Client: The target is bacterial ribosomal RNA small subunit methyltransferase D: MGKLRIIAGRWKRRTLRFPEGAGVRPTPDRVRETLFNWLAPRLPGARCLDLFAGSGALGFEAASRGASEVVLVEQSARLARWLRETASALGAEAVRVVQADALAWLQGFPAERYDIVFIDPPFARGELLEGACRRLHEGGWLAPGALVYLECAAPESALALPEGWRVPRSGKAGGVRYYLAAPSACG

The starting nanobody, numbered sequentially, is: QVQLVESGGGSVQAGGSLRLSCAASGSISSFKAVGWFRQAPGKEREGVAALSTRLKLTYYADSVKGRFTVSLDNAKNTVYLQMNSLKPEDTALYYCAASDSRYFSGIREEVYNYWGQGTQVTVSA

Folding the sequences together gives this model.
């Protein structure tokens, strides 16, 4: 069992224990603190999408800090079950868990557009990150002013992001590079 | 509660066209999405086409893209599936479905809570 601590909000300092497995690694606490400080003005009432939920570190933190809706997408049946049990134990009514392959799930369209999307694919697989960005952009998933969190090993210059996307914020902590992208308003 | 009734199925030769209709007993615009699914004999049911009622986004399975068109007539409270250039592989039982879920990808059948009984489409070579 791995260990994850919620940093702030409704479940501040709650410890969650998640099933360990290949590719399941929570975003480091320092990175999550930085990210959620950047997101703080946007989080209350936000609709959030965690495309590669894993342990749920990003999605549960968003819900704890006042997101109105958080969808956790997870391909692993074991992790998806654990995410649902954890959401129930927390009383996290804003959280929904979808067991699906993230890229396949994005082939459709959303019920509502998302304000904040987290993309942290397992093993820093760049093709999953770039594919998700492309489908979010082209499939109408993003609300005006949406922000997209990207976690990967690649430098910004190597990211194949959709046309018009900007990266106003970025950072590096340990072996983790992370970016906050601002998609263009699509016309 | 809300009932969905499909019509317009039938037999047609390859290359032909059919238009399926799905009438709703309640206001169809109250749903978040409406869609068409199909199930061929011995196969799992699959999403064919779907439409967001509010966002006006559409989805089409790759196998039907360019040939099928989903549309909504709010005045008639009816969803349509125009099927052109039909192939024998399109032979299936076609279901209309609707969702009021806020947490969906528009083609995932598990988020569709309202289903019709289906209408048969048969395409002969």
């Amino acid at each position: 069992m791995g260990k994850l601590r919620i940093i702030a909000g409704r479940w501040k300092r709650r410890t969650l224990r998640f099933p360990e497995g290949a590719g399941v690694r929570p975003t480091p606490d320092r990175v999550r603190e930085t990210l959620f400080n950047w997101l703080a003005p946007r989080l209350p009432g936000a609709r959030c999408l965690d495309l590669f939920a894993g342990s749920g570190a990003l999605g549960f933190e968003a819900a704890s800090r006042g997101a109105s809706e958080v969808v956790l997408v997870e391909q692993s049946a074991r992790l998806a079950r654990w995410l649902r049990e954890t959401a129930s134990a927390l009383g996290a009514e804003a959280v929904r868990v979808v067991q699906a392959d993230a890229l396949a799930w994005l082939q459709g369209f959303p019920a509502e557009r998302y304000d904040i999307v987290f993309i942290d694919p397992p093993f820093a697989r760049g093709e999953l990150l770039e594919g998700a960005c492309r489908r979010l952009h082209e499939g109408g998933w993003l609300a005006p002013g949406a922000l997209v969190y990207l976690e990967c090993a690649a430098p910004e210059s190597a990211l194949a992001l959709p046309e018009g996307w900007r990266v106003p914020r970025s950072g590096k902590a340990g072996g983790v590079r992370y970016y906050l992208a601002a998609p263009s308003a699509c016309g | 509660q809300v009932q969905l009734v499909e019509s317009g199925g039938g037999s047609v030769q390859a290359g032909g066209s059919l238009r399926l209709s799905c009438a709703a007993s309640g206001s169809i615009s109250s749903f978040k999405a409406v869609g068409w699914f199909r199930q061929a004999p011995g196969k799992e049911r699959e999403g064919v086409a779907a439409l967001s009622t509010r966002l006006k986004l559409t989805y089409y399975a790759d196998s039907v893209k360019g040939r099928f068109t989903v549309s909504l007539d709010n005045a008639k409270n009816t969803v349509y599936l125009q099927m052109n250039s039909l192939k024998p592989e399109d032979t299936a039982l076609y279901y209309c479905a609707a969702s009021d879920s806020r947490y969906f990808s528009g083609i995932r059948e598990e988020v569709y809570n309202y289903w019709g009984q289906g209408t048969q489409v048969t395409v002969s070579a």

Consultant: All structures and binding outcomes here are computed, with nothing measured.

Client: Is the S52T, S105H variant a weaker or stronger partner for the target?

Consultant: Much weaker, the prediction suggests. Originally, CDR2's Ser52 rests against target Phe109, and CDR3's Ser105 touches target Trp105 and hydrogen-bonds to its backbone. The variant has no reliable placement. Larger side chains may crowd these spots, though either mutation could be responsible.

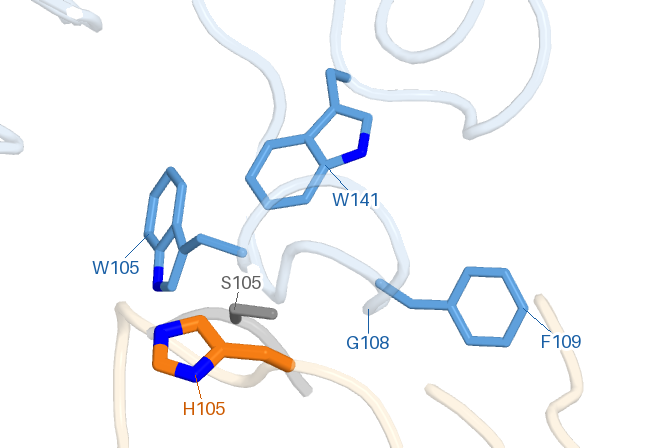
S105H near target Trp105 and Phe109, with the old side chain gray, the new orange and target residues blue. Dashes in these pictures mark polar contacts in a single prediction; the text follows the consensus of the predictions, so the two can differ.

Client: What's the likely effect of R54K, R102Q and Y103F?

Consultant: Likely no real change in predicted binding. In CDR2, Lys54 preserves the salt bridge to target Glu112. In CDR3, Phe103 keeps tyrosine's contacts with target Glu69, Val71 and Arg96. Gln102 gives up salt bridges to target Glu69 and Glu112 but also removes a positive charge near target Arg47, perhaps an even trade. The starting design stays.

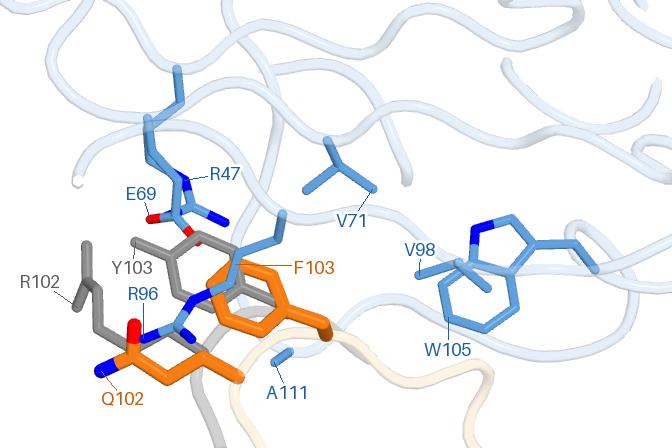
Y103F and R102Q near target Arg47, Glu69, Val71 and Arg96.

Client: Is S52L with L57I better, worse or the same as the best design so far?

Consultant: Far worse, as modelled. Binder Ser52 and Leu57 both meet target Phe109, with Leu57 also reaching target Gly140. The variant finds no dependable binding position, possibly because added bulk or altered branching fits poorly around that ring.

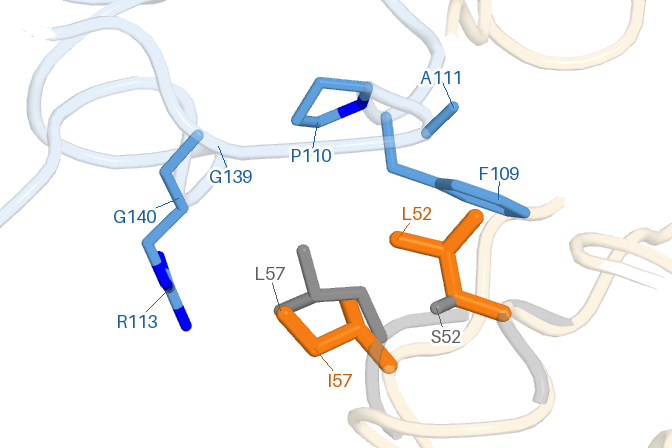
L57I and S52L near target Phe109 and Gly140, laid onto the earlier design's pose.

Client: Do L51R and I107H make a weaker or stronger partner?

Consultant: Stronger, by prediction, and both carry forward. Binder Ile107 has no consistent contact, whereas His107 lies against target Trp105 and Gly108 and hydrogen-bonds to target Ala104's backbone. A ring that also donates hydrogen bonds plausibly suits this spot. Binder position 51 only grazes target Phe109 either way, though its contribution isn't isolated.

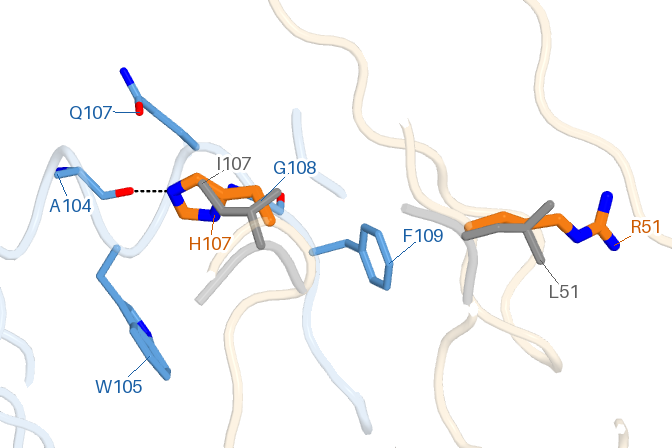
I107H and L51R near target Ala104, Trp105, Gly108 and Phe109.

Client: What's the likely effect of S52N and F104A?

Consultant: A predicted gain in binding, so both stay. Binder Asn52 keeps serine's contact with target Phe109 and adds hydrogen bonds to the backbone of target Pro110 and Ala111. Binder Ala104 trades phenylalanine's contacts with those three residues for a backbone-to-backbone bond with Ala111. Despite binder Ser105 losing a bond to target Gly108, this loop seems to reward backbone bonding.

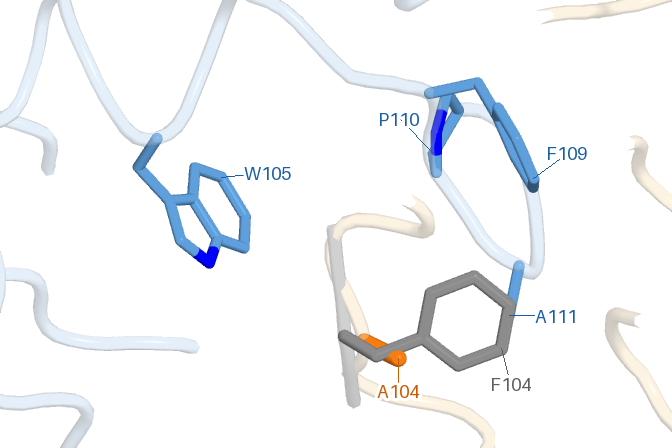
F104A beside target Phe109, Pro110 and Ala111.

Client: Is H107T with R108W better, worse or the same?

Consultant: Far worse in the prediction. Binder Thr107 loses histidine's lasting contacts, including bonds to the backbone of target Ala104 and Gly108. Binder Trp108 touches target Ala100 and Trp105 but lacks arginine's bond to target Gln99's backbone. Extra aromatic surface apparently cannot replace those anchors.

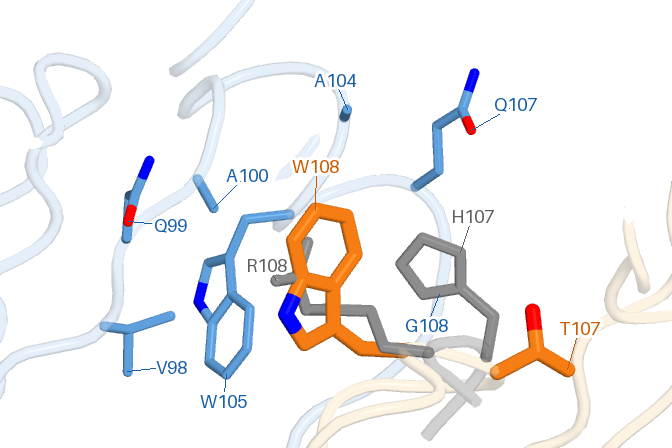
R108W and H107T near target Gln99, Ala104 and Trp105.

Client: Is the R54K, Y59E, Y103F variant weaker or stronger?

Consultant: Much weaker, as computed. Binder Lys54 loses the salt bridge to target Glu112 this time, Phe103 keeps its contacts, and binder Leu57 and His107 lose some of theirs. In CDR2, Glu59 still meets target Gly108 and Phe109, but puts a charge where a ring lay. Since the other mutations were tolerated earlier, in a different background, Y59E is the main suspect.

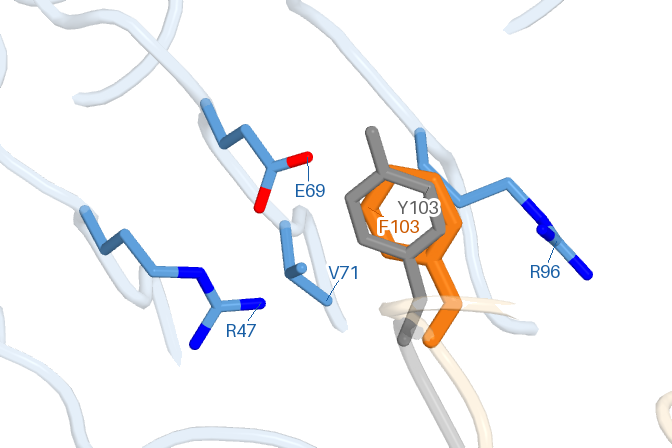
Y103F near target Glu69, Val71 and Arg96.

Client: What's the likely effect of R51G, L55F and L57P?

Consultant: A large predicted loss. In CDR2, position 51 remains peripheral, and Phe55 adds target Pro110 to leucine's contact with Arg113. Pro57 keeps target Phe109 but loses Pro110 and Gly140, while binder Arg108 loses its bond to target Gln99. Glycine and proline may also distort CDR2.

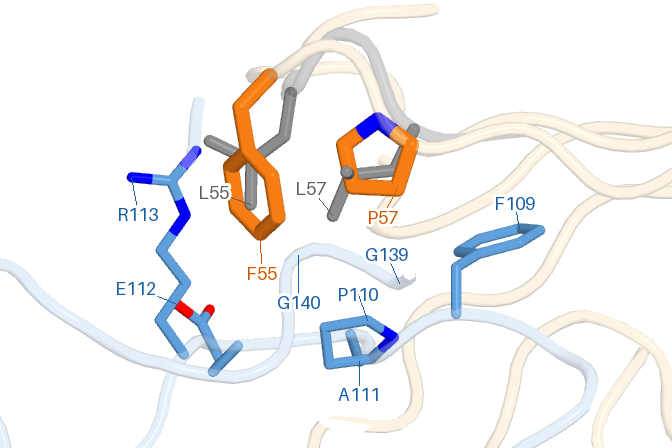
L57P and L55F near target Phe109, Pro110, Arg113 and Gly140.

Client: Is G106R with R108Y better, worse or the same?

Consultant: Predicted to be far worse, with no trustworthy placement. Beforehand, binder Gly106 bonds backbone-to-backbone with target Phe109, and binder Arg108 bonds to target Gln99. Arginine may not fit glycine's close approach, and tyrosine may not reproduce the Gln99 bond.

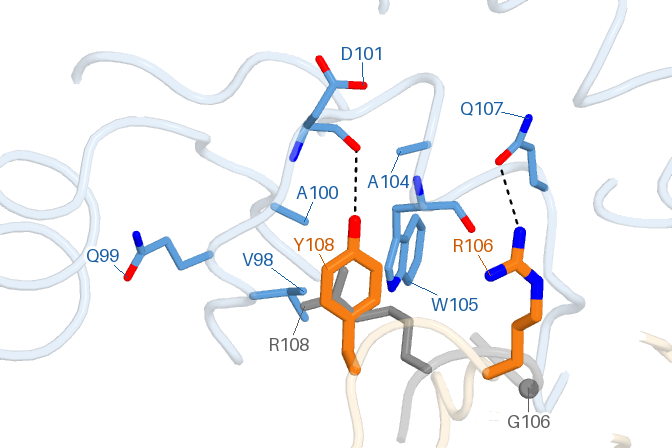
R108Y and G106R near target Gln99 and Trp105.

Client: Do K32Y, Y103T and S105T make a weaker or stronger partner?

Consultant: Stronger, the modelling suggests, and all three carry forward. In CDR1, Tyr32 lies against target Ala111 and Glu112, giving up lysine's salt bridge; binder Arg54 loses its bridge too. Binder Thr103 keeps target Val71 and Arg96 and exchanges Glu69 for Val98. Binder Thr105 still touches target Trp105, loses serine's bond to it, and takes over Gly106's backbone bond with target Phe109. Compact threonines may fit better here, but credit can't be divided.

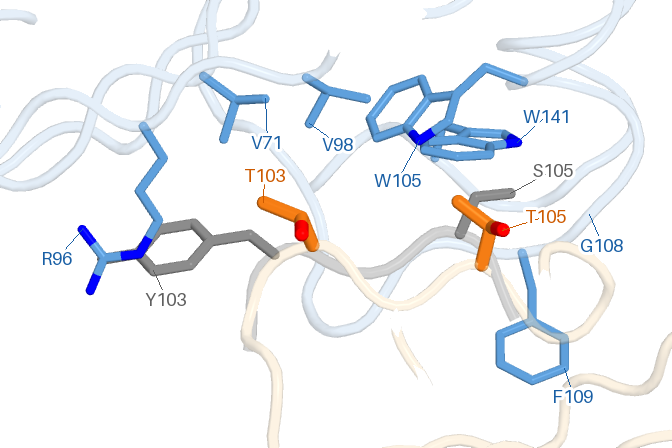
Y103T and S105T near target Val71, Val98, Trp105 and Phe109.

Client: What's the likely effect of H107T and R108W in this background?

Consultant: A large loss in predicted binding. Again, binder Thr107 drops histidine's contacts, and Trp108 touches target Ala100 but forfeits the bond to target Gln99. Binder Thr105 also loses its bond with target Phe109, suggesting these CDR3 contacts support one another.

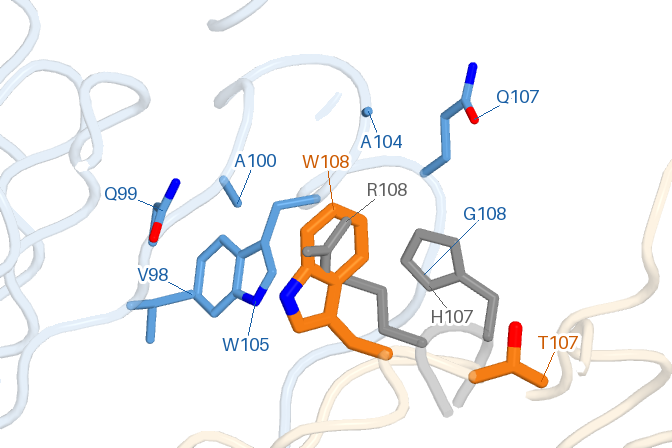
R108W and H107T beside target Gln99, Ala100, Ala104 and Trp105.

Client: Are Y32F, Y59L and T105K together better, worse or the same?

Consultant: Far worse, as modelled, and the binder's position becomes uncertain. Beforehand, binder Tyr32 meets target Ala111 and Glu112, Tyr59 meets target Gln107 and Phe109, and Thr105 sits against target Trp105. A long, charged lysine may not fit there, though losing either tyrosine could also matter.

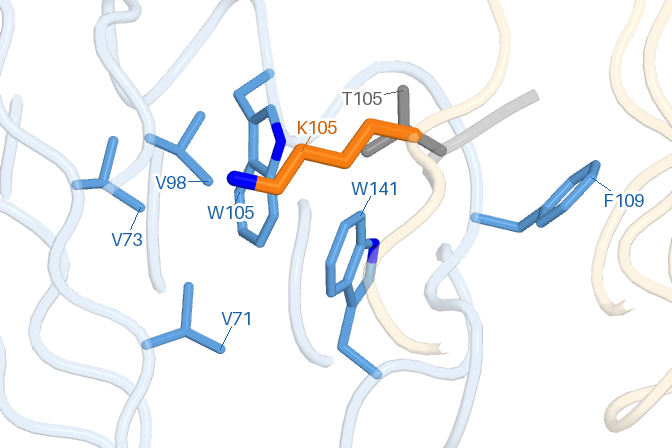
T105K near target Trp105 and Phe109, laid onto the earlier design's pose.

Client: Is the Y32L, R51K variant weaker or stronger?

Consultant: Apparently neither, by prediction, so it isn't adopted. Binder Leu32 keeps target Ala111 but loses Glu112, and Lys51, like arginine, only brushes target Phe109. An aromatic ring at binder position 32 seems optional.

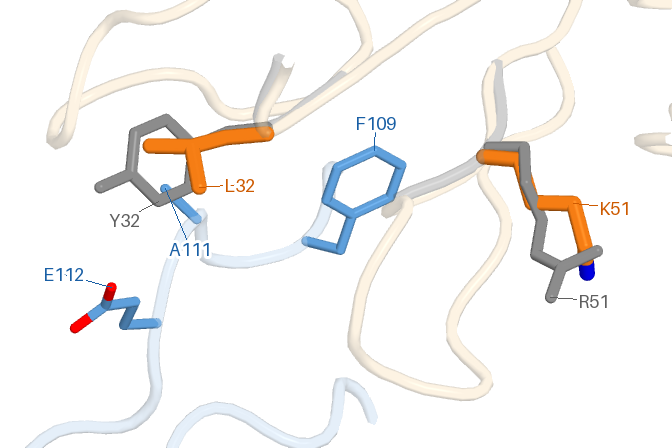
Y32L and R51K near target Phe109, Ala111 and Glu112.

Client: What's the likely effect of Y59H and T103S?

Consultant: A predicted loss. Binder His59 keeps target Phe109 but swaps Gln107 for Gly108. Binder Ser103 loses target Val71 and only skims Arg96 and Val98, so threonine's methyl group may supply useful contact with the valines.

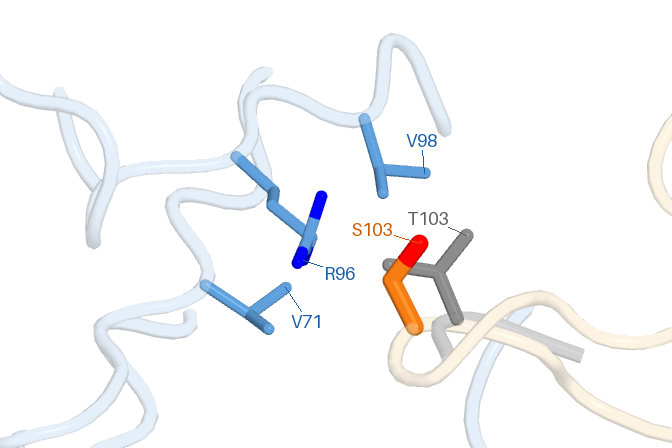
T103S near target Val71, Arg96 and Val98.

Client: Are L55M, Y59F and G106S together better, worse or the same?

Consultant: Far worse, as computed. Binder Met55 makes firmer contact with target Glu112 and Arg113, and Ser106 gains hydrogen bonds to target Phe109. However, binder Phe59 loses target Gln107, Leu57 loses target Pro110, and Thr105 loses its bond to Phe109. The contacts don't clearly explain so large a drop.

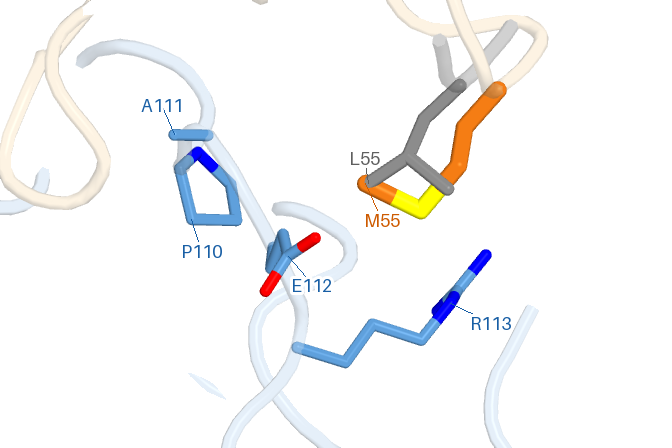
L55M near target Pro110, Glu112 and Arg113.

Client: Which design is best overall?

Consultant: The one combining K32Y, L51R, S52N, Y103T, F104A, S105T and I107H. It is predicted to bind far better than the start, with a confidently modelled interface: QVQLVESGGGSVQAGGSLRLSCAASGSISSFYAVGWFRQAPGKEREGVAARNTRLKLTYYADSVKGRFTVSLDNAKNTVYLQMNSLKPEDTALYYCAASDSRTATGHREEVYNYWGQGTQVTVSA

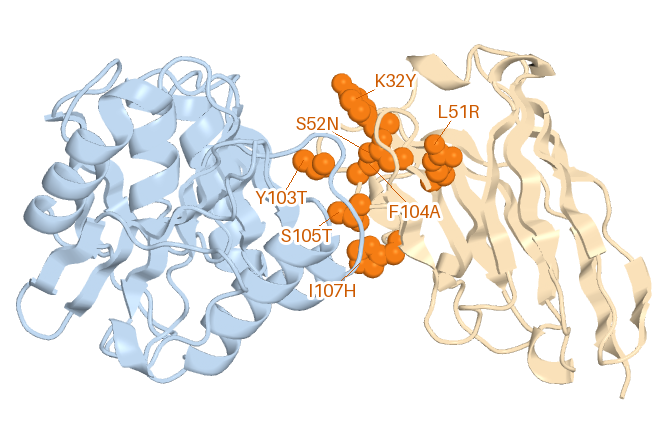
The final complex, target pale blue and binder pale orange, with side chains that differ from the start as orange spheres.

Client: What does this target want from a binder?

Consultant: The predictions favor surrounding target Phe109 with binder Ala33, Ala50, Asn52, Leu57 and Tyr59, and hydrogen-bonding to exposed target backbone through binder Asn52, Ala104, Thr105, His107 and Arg108. The last three also cover target Trp105. Binder position 103 suits threonine or, less ideally perhaps, an aromatic against target Val71, while 32 accepts tyrosine or leucine. Salt bridges to target Glu112 look negotiable.

The predictions disfavor variants with threonine or leucine at binder position 52, bulky residues at 105, or replacements for Leu57, Tyr59, Gly106, His107 or Arg108. Those mutations all come in combinations, so each individual warning remains an inference.